Interviewer: The target is protein N-terminal glutamine amidohydrolase from Clupeocephala, possibly just one domain of it, and the binder is a nanobody.

Target: MYEEGISPEFTAITPPRADCVYTSCYCEENVWKLCEHIQSQGTCSLDEVYAVFISNENKSIPIWRQKSSRGSEPVIWDYHVVLLHFNPQAQSFVYDLDTTLPFPCPADVYSREAFRSDGVLKPEFRRQVRDVGVFVFV

Starting design: QVQLQESGGGLVQAGGSLRLSCAASGYTVSKNINGWYRQAPGKEREFVAAIFRSGYTYYADSVKGRFTISRDNAKNTVYLQMNSLKPEDTAVYYCAARLLSSLPDLYWGQGTQVTVSS

This is the structural model for those sequences.
Amino acid sequence: MYEEGISPEFTAITPPRADCVYTSCYCEENVWKLCEHIQSQGTCSLDEVYAVFISNENKSIPIWRQKSSRGSEPVIWDYHVVLLHFNPQAQSFVYDLDTTLPFPCPADVYSREAFRSDGVLKPEFRRQVRDVGVFVFV
Amino acid sequence: QVQLQESGGGLVQAGGSLRLSCAASGYTVSKNINGWYRQAPGKEREFVAAIFRSGYTYYADSVKGRFTISRDNAKNTVYLQMNSLKPEDTAVYYCAARLLSSLPDLYWGQGTQVTVSS
Repeated sequence: MYEEGISPEFTAITPPRADCVYTSCYCEENVWKLCEHIQSQGTCSLDEVYAVFISNENKSIPIWRQKSSRGSEPVIWDYHVVLLHFNPQAQSFVYDLDTTLPFPCPADVYSREAFRSDGVLKPEFRRQVRDVGVFVFV
Repeated sequence: QVQLQESGGGLVQAGGSLRLSCAASGYTVSKNINGWYRQAPGKEREFVAAIFRSGYTYYADSVKGRFTISRDNAKNTVYLQMNSLKPEDTAVYYCAARLLSSLPDLYWGQGTQVTVSS
């Protein structure tokens, strides 16, 4: 039995996307500066937050729904870094400063729309993912 | 092979200064994240300082204003200048690197002992 309209409220832990510190092609520093904001403002506990490194041996990882995409094509990054928040209500959100998806984006939506399955990718494009806690980011 | 070799540790009086060096090989310091951690006996390893590709630096609150991380890209070497040392800074100091575009592991040096006497 579902209750229509039950949506837990969430509050973004970062500033709105337009107000975030952003330097193109410095995704790891951009994400670190989100972590600094969270720490300084106390918008959540840092043990709820992870830097997610997306890479592979070939420095060729496709991500869809990126601002620098041409049309519906993915951007091929040498690596990419995004922020993942697991809130106390077991909801997961991705903060990707380069995405055309919402900021934050529900993790299942980001996985389906931006990351997508490795199963249809040639082996050299398959992604390796590492979740790194903020305290061990470096 | 990634290798990190720390040097410059030793015994120093409280209020004194010490400079740690980390010679890196197998990767380019300026293209990755480099940092320092420390571990006191019986405690967990804790973050001290990091330097990012752009030269941006970040410090743990306990060392802010006293410690400075830097690098010499020509020597592929990372430094930690430690001033106004306190007995609480006594620890093994580890150089660390996170490689950004390959296997994203955190690599560690063997550590160098710093002992601050009162």

With residues numbered sequentially along each chain, how does the starting design sit?

Designer: Every structure and binding verdict here is computed, and none is measured. The binder's CDR2 lies against a target helix, with F52, Y56 and Y58 around the target's W32, while the binder's R53 forms a salt bridge with target E28. CDR3 reaches the target's F53, Y79 and R130, and framework residue Y37 meets target V136 and V138.

Interviewer: True or false: F to R at position 52, with R to W at position 98, would favor binding.

Designer: False; predicted binding falls sharply. Beforehand, the binder's F52 rests on target E28, E29 and W32, and its R98 on target F53 and F137. The variant has no reliable pose, and neither swap can be blamed alone.

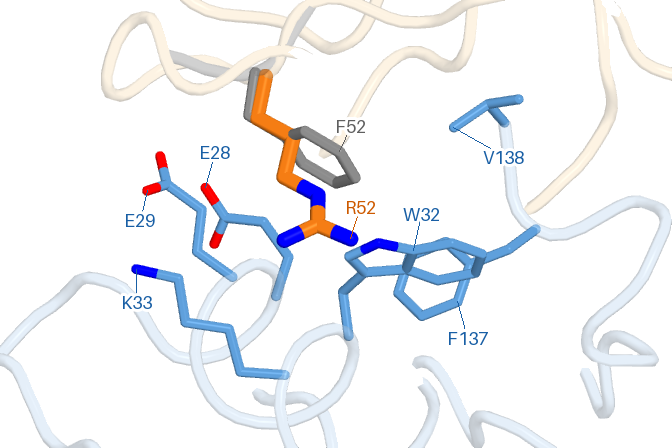
F to R at position 52, overlaid on the earlier pose near target E28, E29 and W32, with the old side chain gray, the new orange and target residues blue. Each close-up shows one of several predicted models, with close polar atoms joined by dashes; the discussion ignores those that don't recur across predictions.

Interviewer: Y to D at position 56, with L to I at position 100: keep or toss?

Designer: Toss; predicted binding worsens. The binder's Y56 covers target W32 and K33 and hydrogen-bonds to E36, while its L100 touches target E28 and Y79. The new placement is uncertain. Aspartate might be repelled by E36, but this step doesn't separate the swaps.

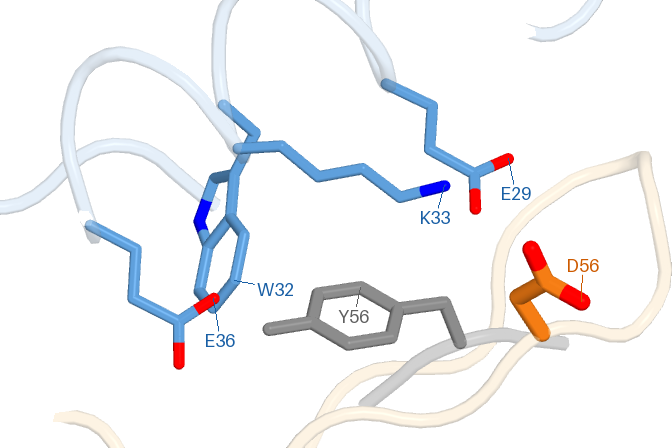
Y to D at position 56, near target W32, K33 and E36.

Interviewer: True or false: Y to K at position 58, with L to Y at position 100, changes binding very little.

Designer: False; modelled binding deteriorates greatly, leaving no dependable pose. The binder's Y58 lies on target W32 and E36 and hydrogen-bonds to Q39. Losing that ring could hurt, as could crowding position 100.

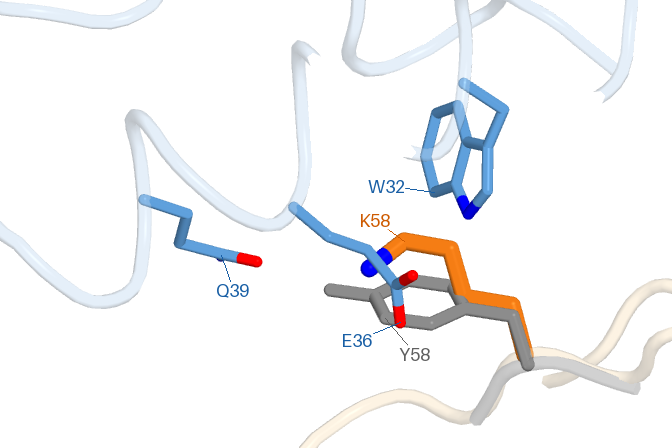
Y to K at position 58, overlaid on the earlier pose near target W32, E36 and Q39.

Interviewer: Does Y to L at position 56 reduce the binder's hold?

Designer: Yes, the predicted hold is much reduced, and the pose becomes uncertain. Leucine is hydrophobic, but probably cannot replace a broad ring against target W32 and K33. It also cannot hydrogen-bond to E36.

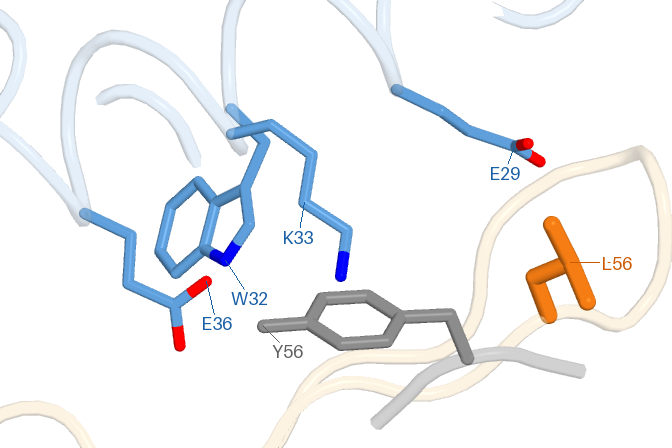
Y to L at position 56, near target W32, K33 and E36.

Interviewer: If built, would Y to N at position 58 beat the running best?

Designer: Probably not; it is predicted to fall short, without a settled pose. Asparagine can hydrogen-bond, but offers little surface to cover target W32 and E36 as tyrosine does.

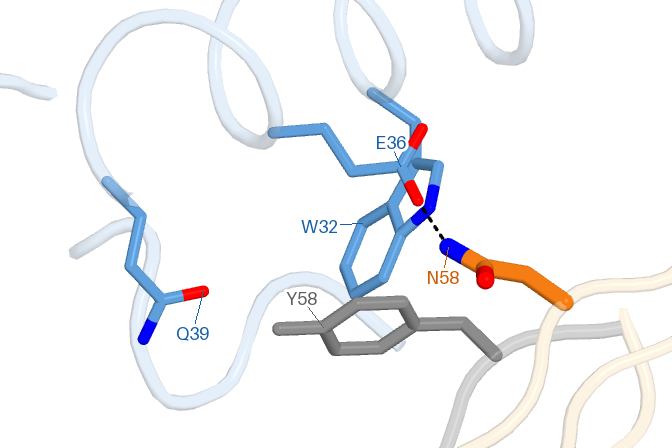
Y to N at position 58, near target W32, E36 and Q39.

Interviewer: True or false: Y to R at position 58 would favor binding.

Designer: False; it is expected to disfavor binding strongly. Arginine could in principle pair with target E36, yet no trustworthy pose emerges. Opposite charge seems a poor substitute for a ring on target W32.

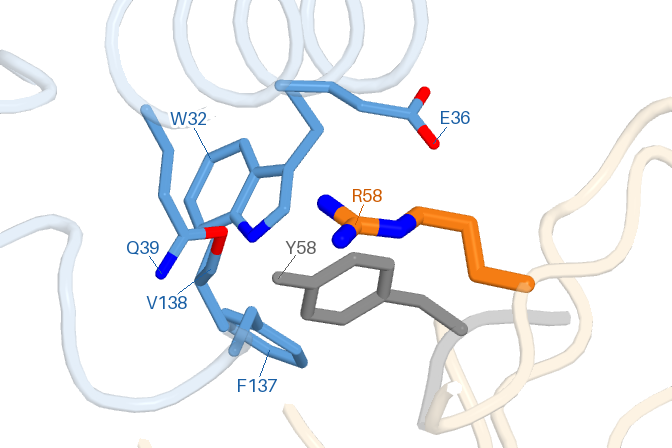
Y to R at position 58, near target W32, E36 and Q39.

Interviewer: R to N at position 98: keep or toss?

Designer: Toss; computed binding worsens and the placement is unclear. The arginine lies against target F53 and F137, and a short polar side chain probably serves those rings less well.

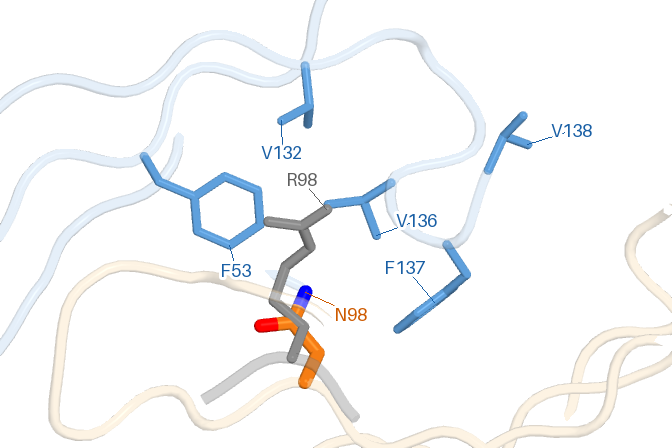
R to N at position 98, near target F53 and F137.

Interviewer: True or false: Y to W at position 56, with R to I at position 98, changes binding very little.

Designer: False; predicted binding improves, and both swaps enter the running best. The binder's W56 still covers target W32 and K33, without the hydrogen bond to E36. Its I98 keeps target F53 but loses F137, and its P104 stops packing against target R130. A broader ring and a nonpolar side chain plausibly suit these surfaces, though neither earns separate credit.

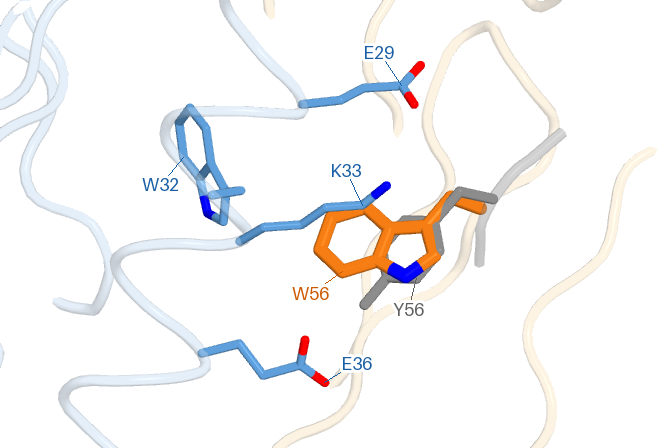
Y to W at position 56, near target W32, K33 and E36.

Interviewer: Does P to I at position 104, in CDR3, reduce the hold?

Designer: No, the modelled hold becomes firmer, so the swap stays. Both residues touch target F53 and S55. Elsewhere, the binder's L103 gains contact with target N56, and its Y58 and D61 pack against target Q39. Removing proline's backbone constraint may let the loop settle better.

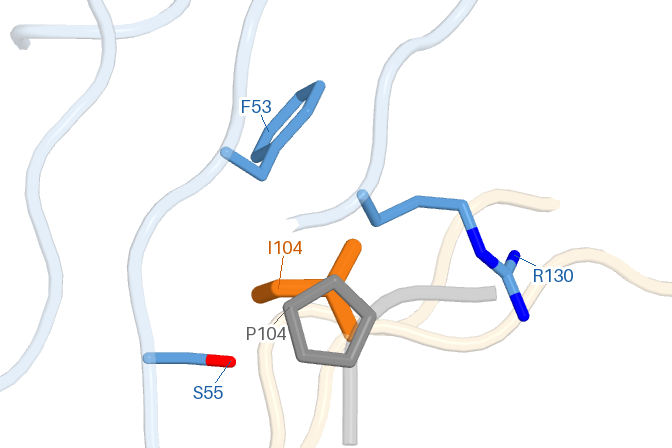
P to I at position 104, near target F53, S55 and R130.

Interviewer: Would N to L at position 34, in CDR1, beat the running best?

Designer: Probably not; predicted binding is weaker. Neither residue makes lasting contact with the target, so the contacts don't explain this.

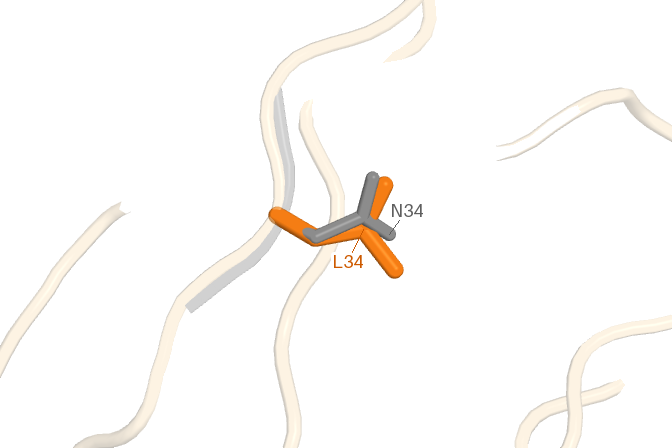
N to L at position 34, with no target residue close enough to draw.

Interviewer: True or false: Y to L at position 58 would favor binding.

Designer: False; it is predicted to disfavor binding. Leucine keeps only target E36, giving up W32 and Q39. The binder's D61 also loses target Q39, although its W56 gains target E29. Hydrophobicity alone seems insufficient here.

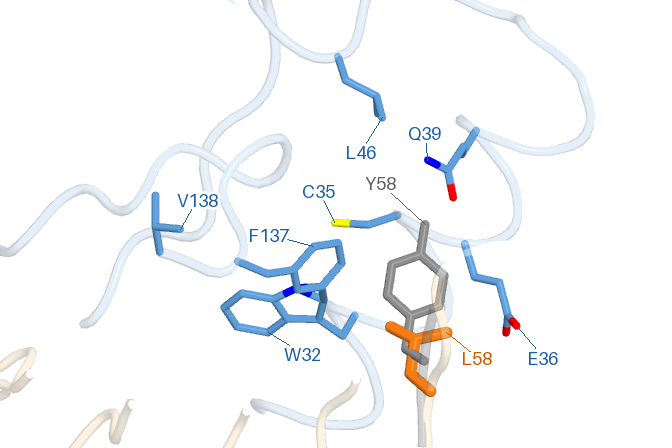
Y to L at position 58, near target W32, E36 and Q39.

Interviewer: L to I at position 100, by itself: keep or toss?

Designer: Toss; modelled binding worsens. Leucine touches target E28, F53 and Y79, while isoleucine keeps only Y79. The binder's backbone at 99, 100 and 102 gains hydrogen bonds to target R130, but its S102 loses target E57 and its L103 loses target N56 and E57. Branching nearer the backbone may shift the loop.

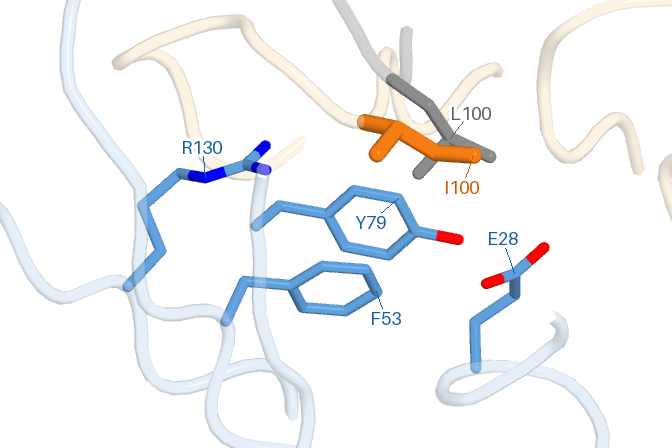
L to I at position 100, near target E28, F53, Y79 and R130.

Interviewer: True or false: Y to F at position 58 changes binding very little.

Designer: False; computed binding improves, and this becomes the running best. Phenylalanine retains target W32, E36 and Q39 and adds F135. The hydroxyl's hydrogen bond to Q39 disappears, while the binder's K64 gains one to that residue. Given the other swaps here, the aromatic ring appears to be what counts.

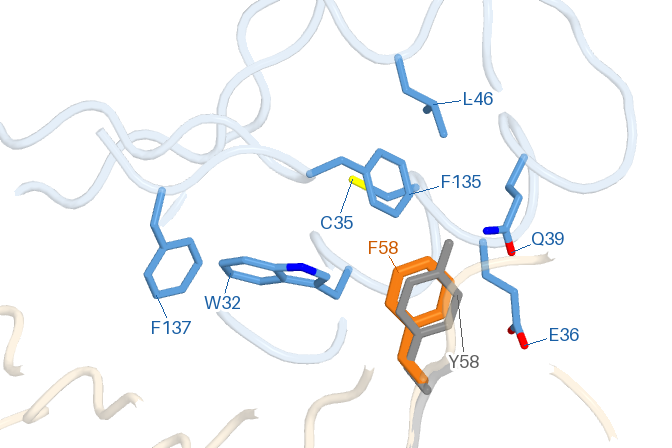
Y to F at position 58, near target W32, E36, Q39 and F135.

Interviewer: Does R to N at position 53 reduce the hold?

Designer: Yes, the predicted hold drops steeply, with no convincing pose. Besides its salt bridge to target E28, the arginine lies on Y26 and hydrogen-bonds to Y79, the C25 backbone and, through its own backbone, E29. Asparagine presumably lacks the reach and charge for that network.

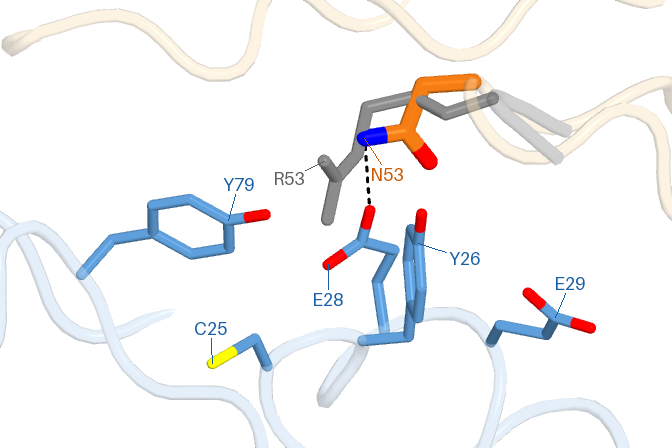
R to N at position 53, near target C25, Y26, E28 and Y79.

Interviewer: Would L to I at position 103, in CDR3, beat the running best?

Designer: Most likely, yes; predicted binding improves, and the swap carries forward. Both residues touch target N56, E57 and Q128, but the binder's S102 gains a backbone-to-backbone hydrogen bond with N56. Isoleucine may favor a loop shape that allows it.

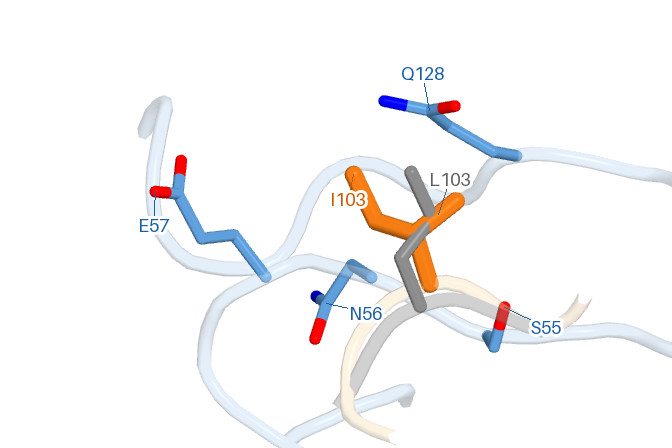
L to I at position 103, near target N56, E57 and Q128.

Interviewer: True or false: L to R at position 106, in CDR3, would favor binding.

Designer: False; modelled binding is far worse. Leucine rests on target F137. Arginine instead touches V132 and V138 and hydrogen-bonds to the V138 backbone, but brings positive charge close to target R130, probably causing repulsion. In the binder's framework, Y37 gains target V136, while E44 loses it and R45 loses its backbone hydrogen bond with target F137.

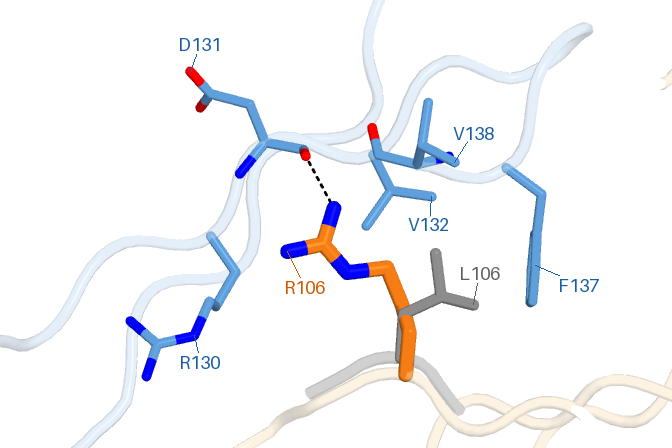
L to R at position 106, near target R130, V132, F137 and V138.

Interviewer: R to K at position 53, with I to Q at position 103: keep or toss?

Designer: Toss; predicted binding worsens greatly. The binder's K53 keeps the salt bridge to target E28 and hydrogen bond to Y79, but loses C25, Y26 and E29. Its Q103 only grazes target E57 and Q128. The backbone bonds from binder R45 to target F137 and binder S102 to target N56 also vanish. Either swap could be responsible.

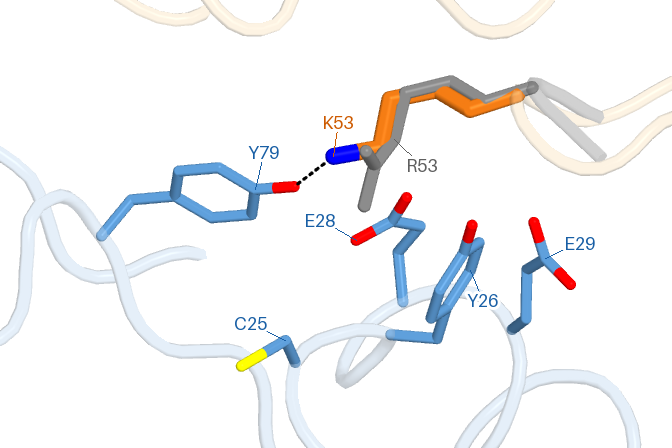
R to K at position 53, near target C25, Y26, E28 and Y79.

Interviewer: Which design comes out best overall?

Designer: The one carrying Y to W at position 56, Y to F at 58, R to I at 98, L to I at 103 and P to I at 104. It is predicted to bind far better than the start, with a confidently modelled interface.

Final design: QVQLQESGGGLVQAGGSLRLSCAASGYTVSKNINGWYRQAPGKEREFVAAIFRSGWTFYADSVKGRFTISRDNAKNTVYLQMNSLKPEDTAVYYCAAILLSSIIDLYWGQGTQVTVSS

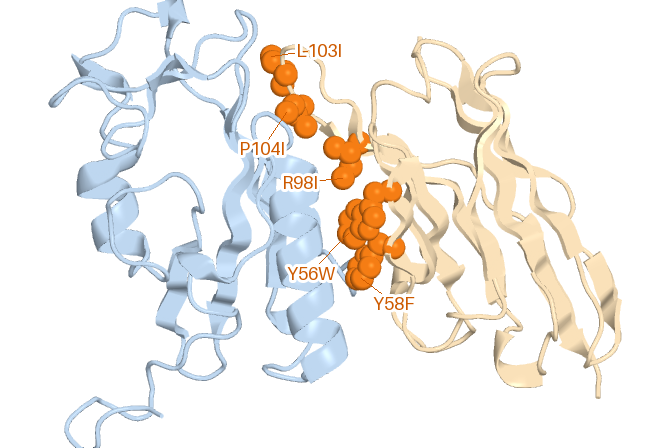
The final complex, with the target pale blue, the binder pale orange and side chains that differ from the start as orange spheres.

Interviewer: What does this target want from a binder?

Designer: The predictions favor aromatic rings at binder positions 56 and 58, against the helix bearing target W32, and arginine at 53, combining a salt bridge to target E28 with several hydrogen bonds. In CDR3 they favor nonpolar side chains of particular shapes: leucine at 100 and 106, and isoleucine at 103 and 104. Isoleucine at 98 fits beside target F53, though its benefit appears only alongside W56. The final model also has binder D105 paired with target R130, and the framework backbone at 45 and 47 bonded to target F137 and F135.

The predictions disfavor leucine in place of either ring, asparagine or arginine at 58, asparagine at 53 or 98, isoleucine at 100, and positive charge at 106 near target R130. They also disfavor leucine at 34, even though that position makes no lasting contact with the target.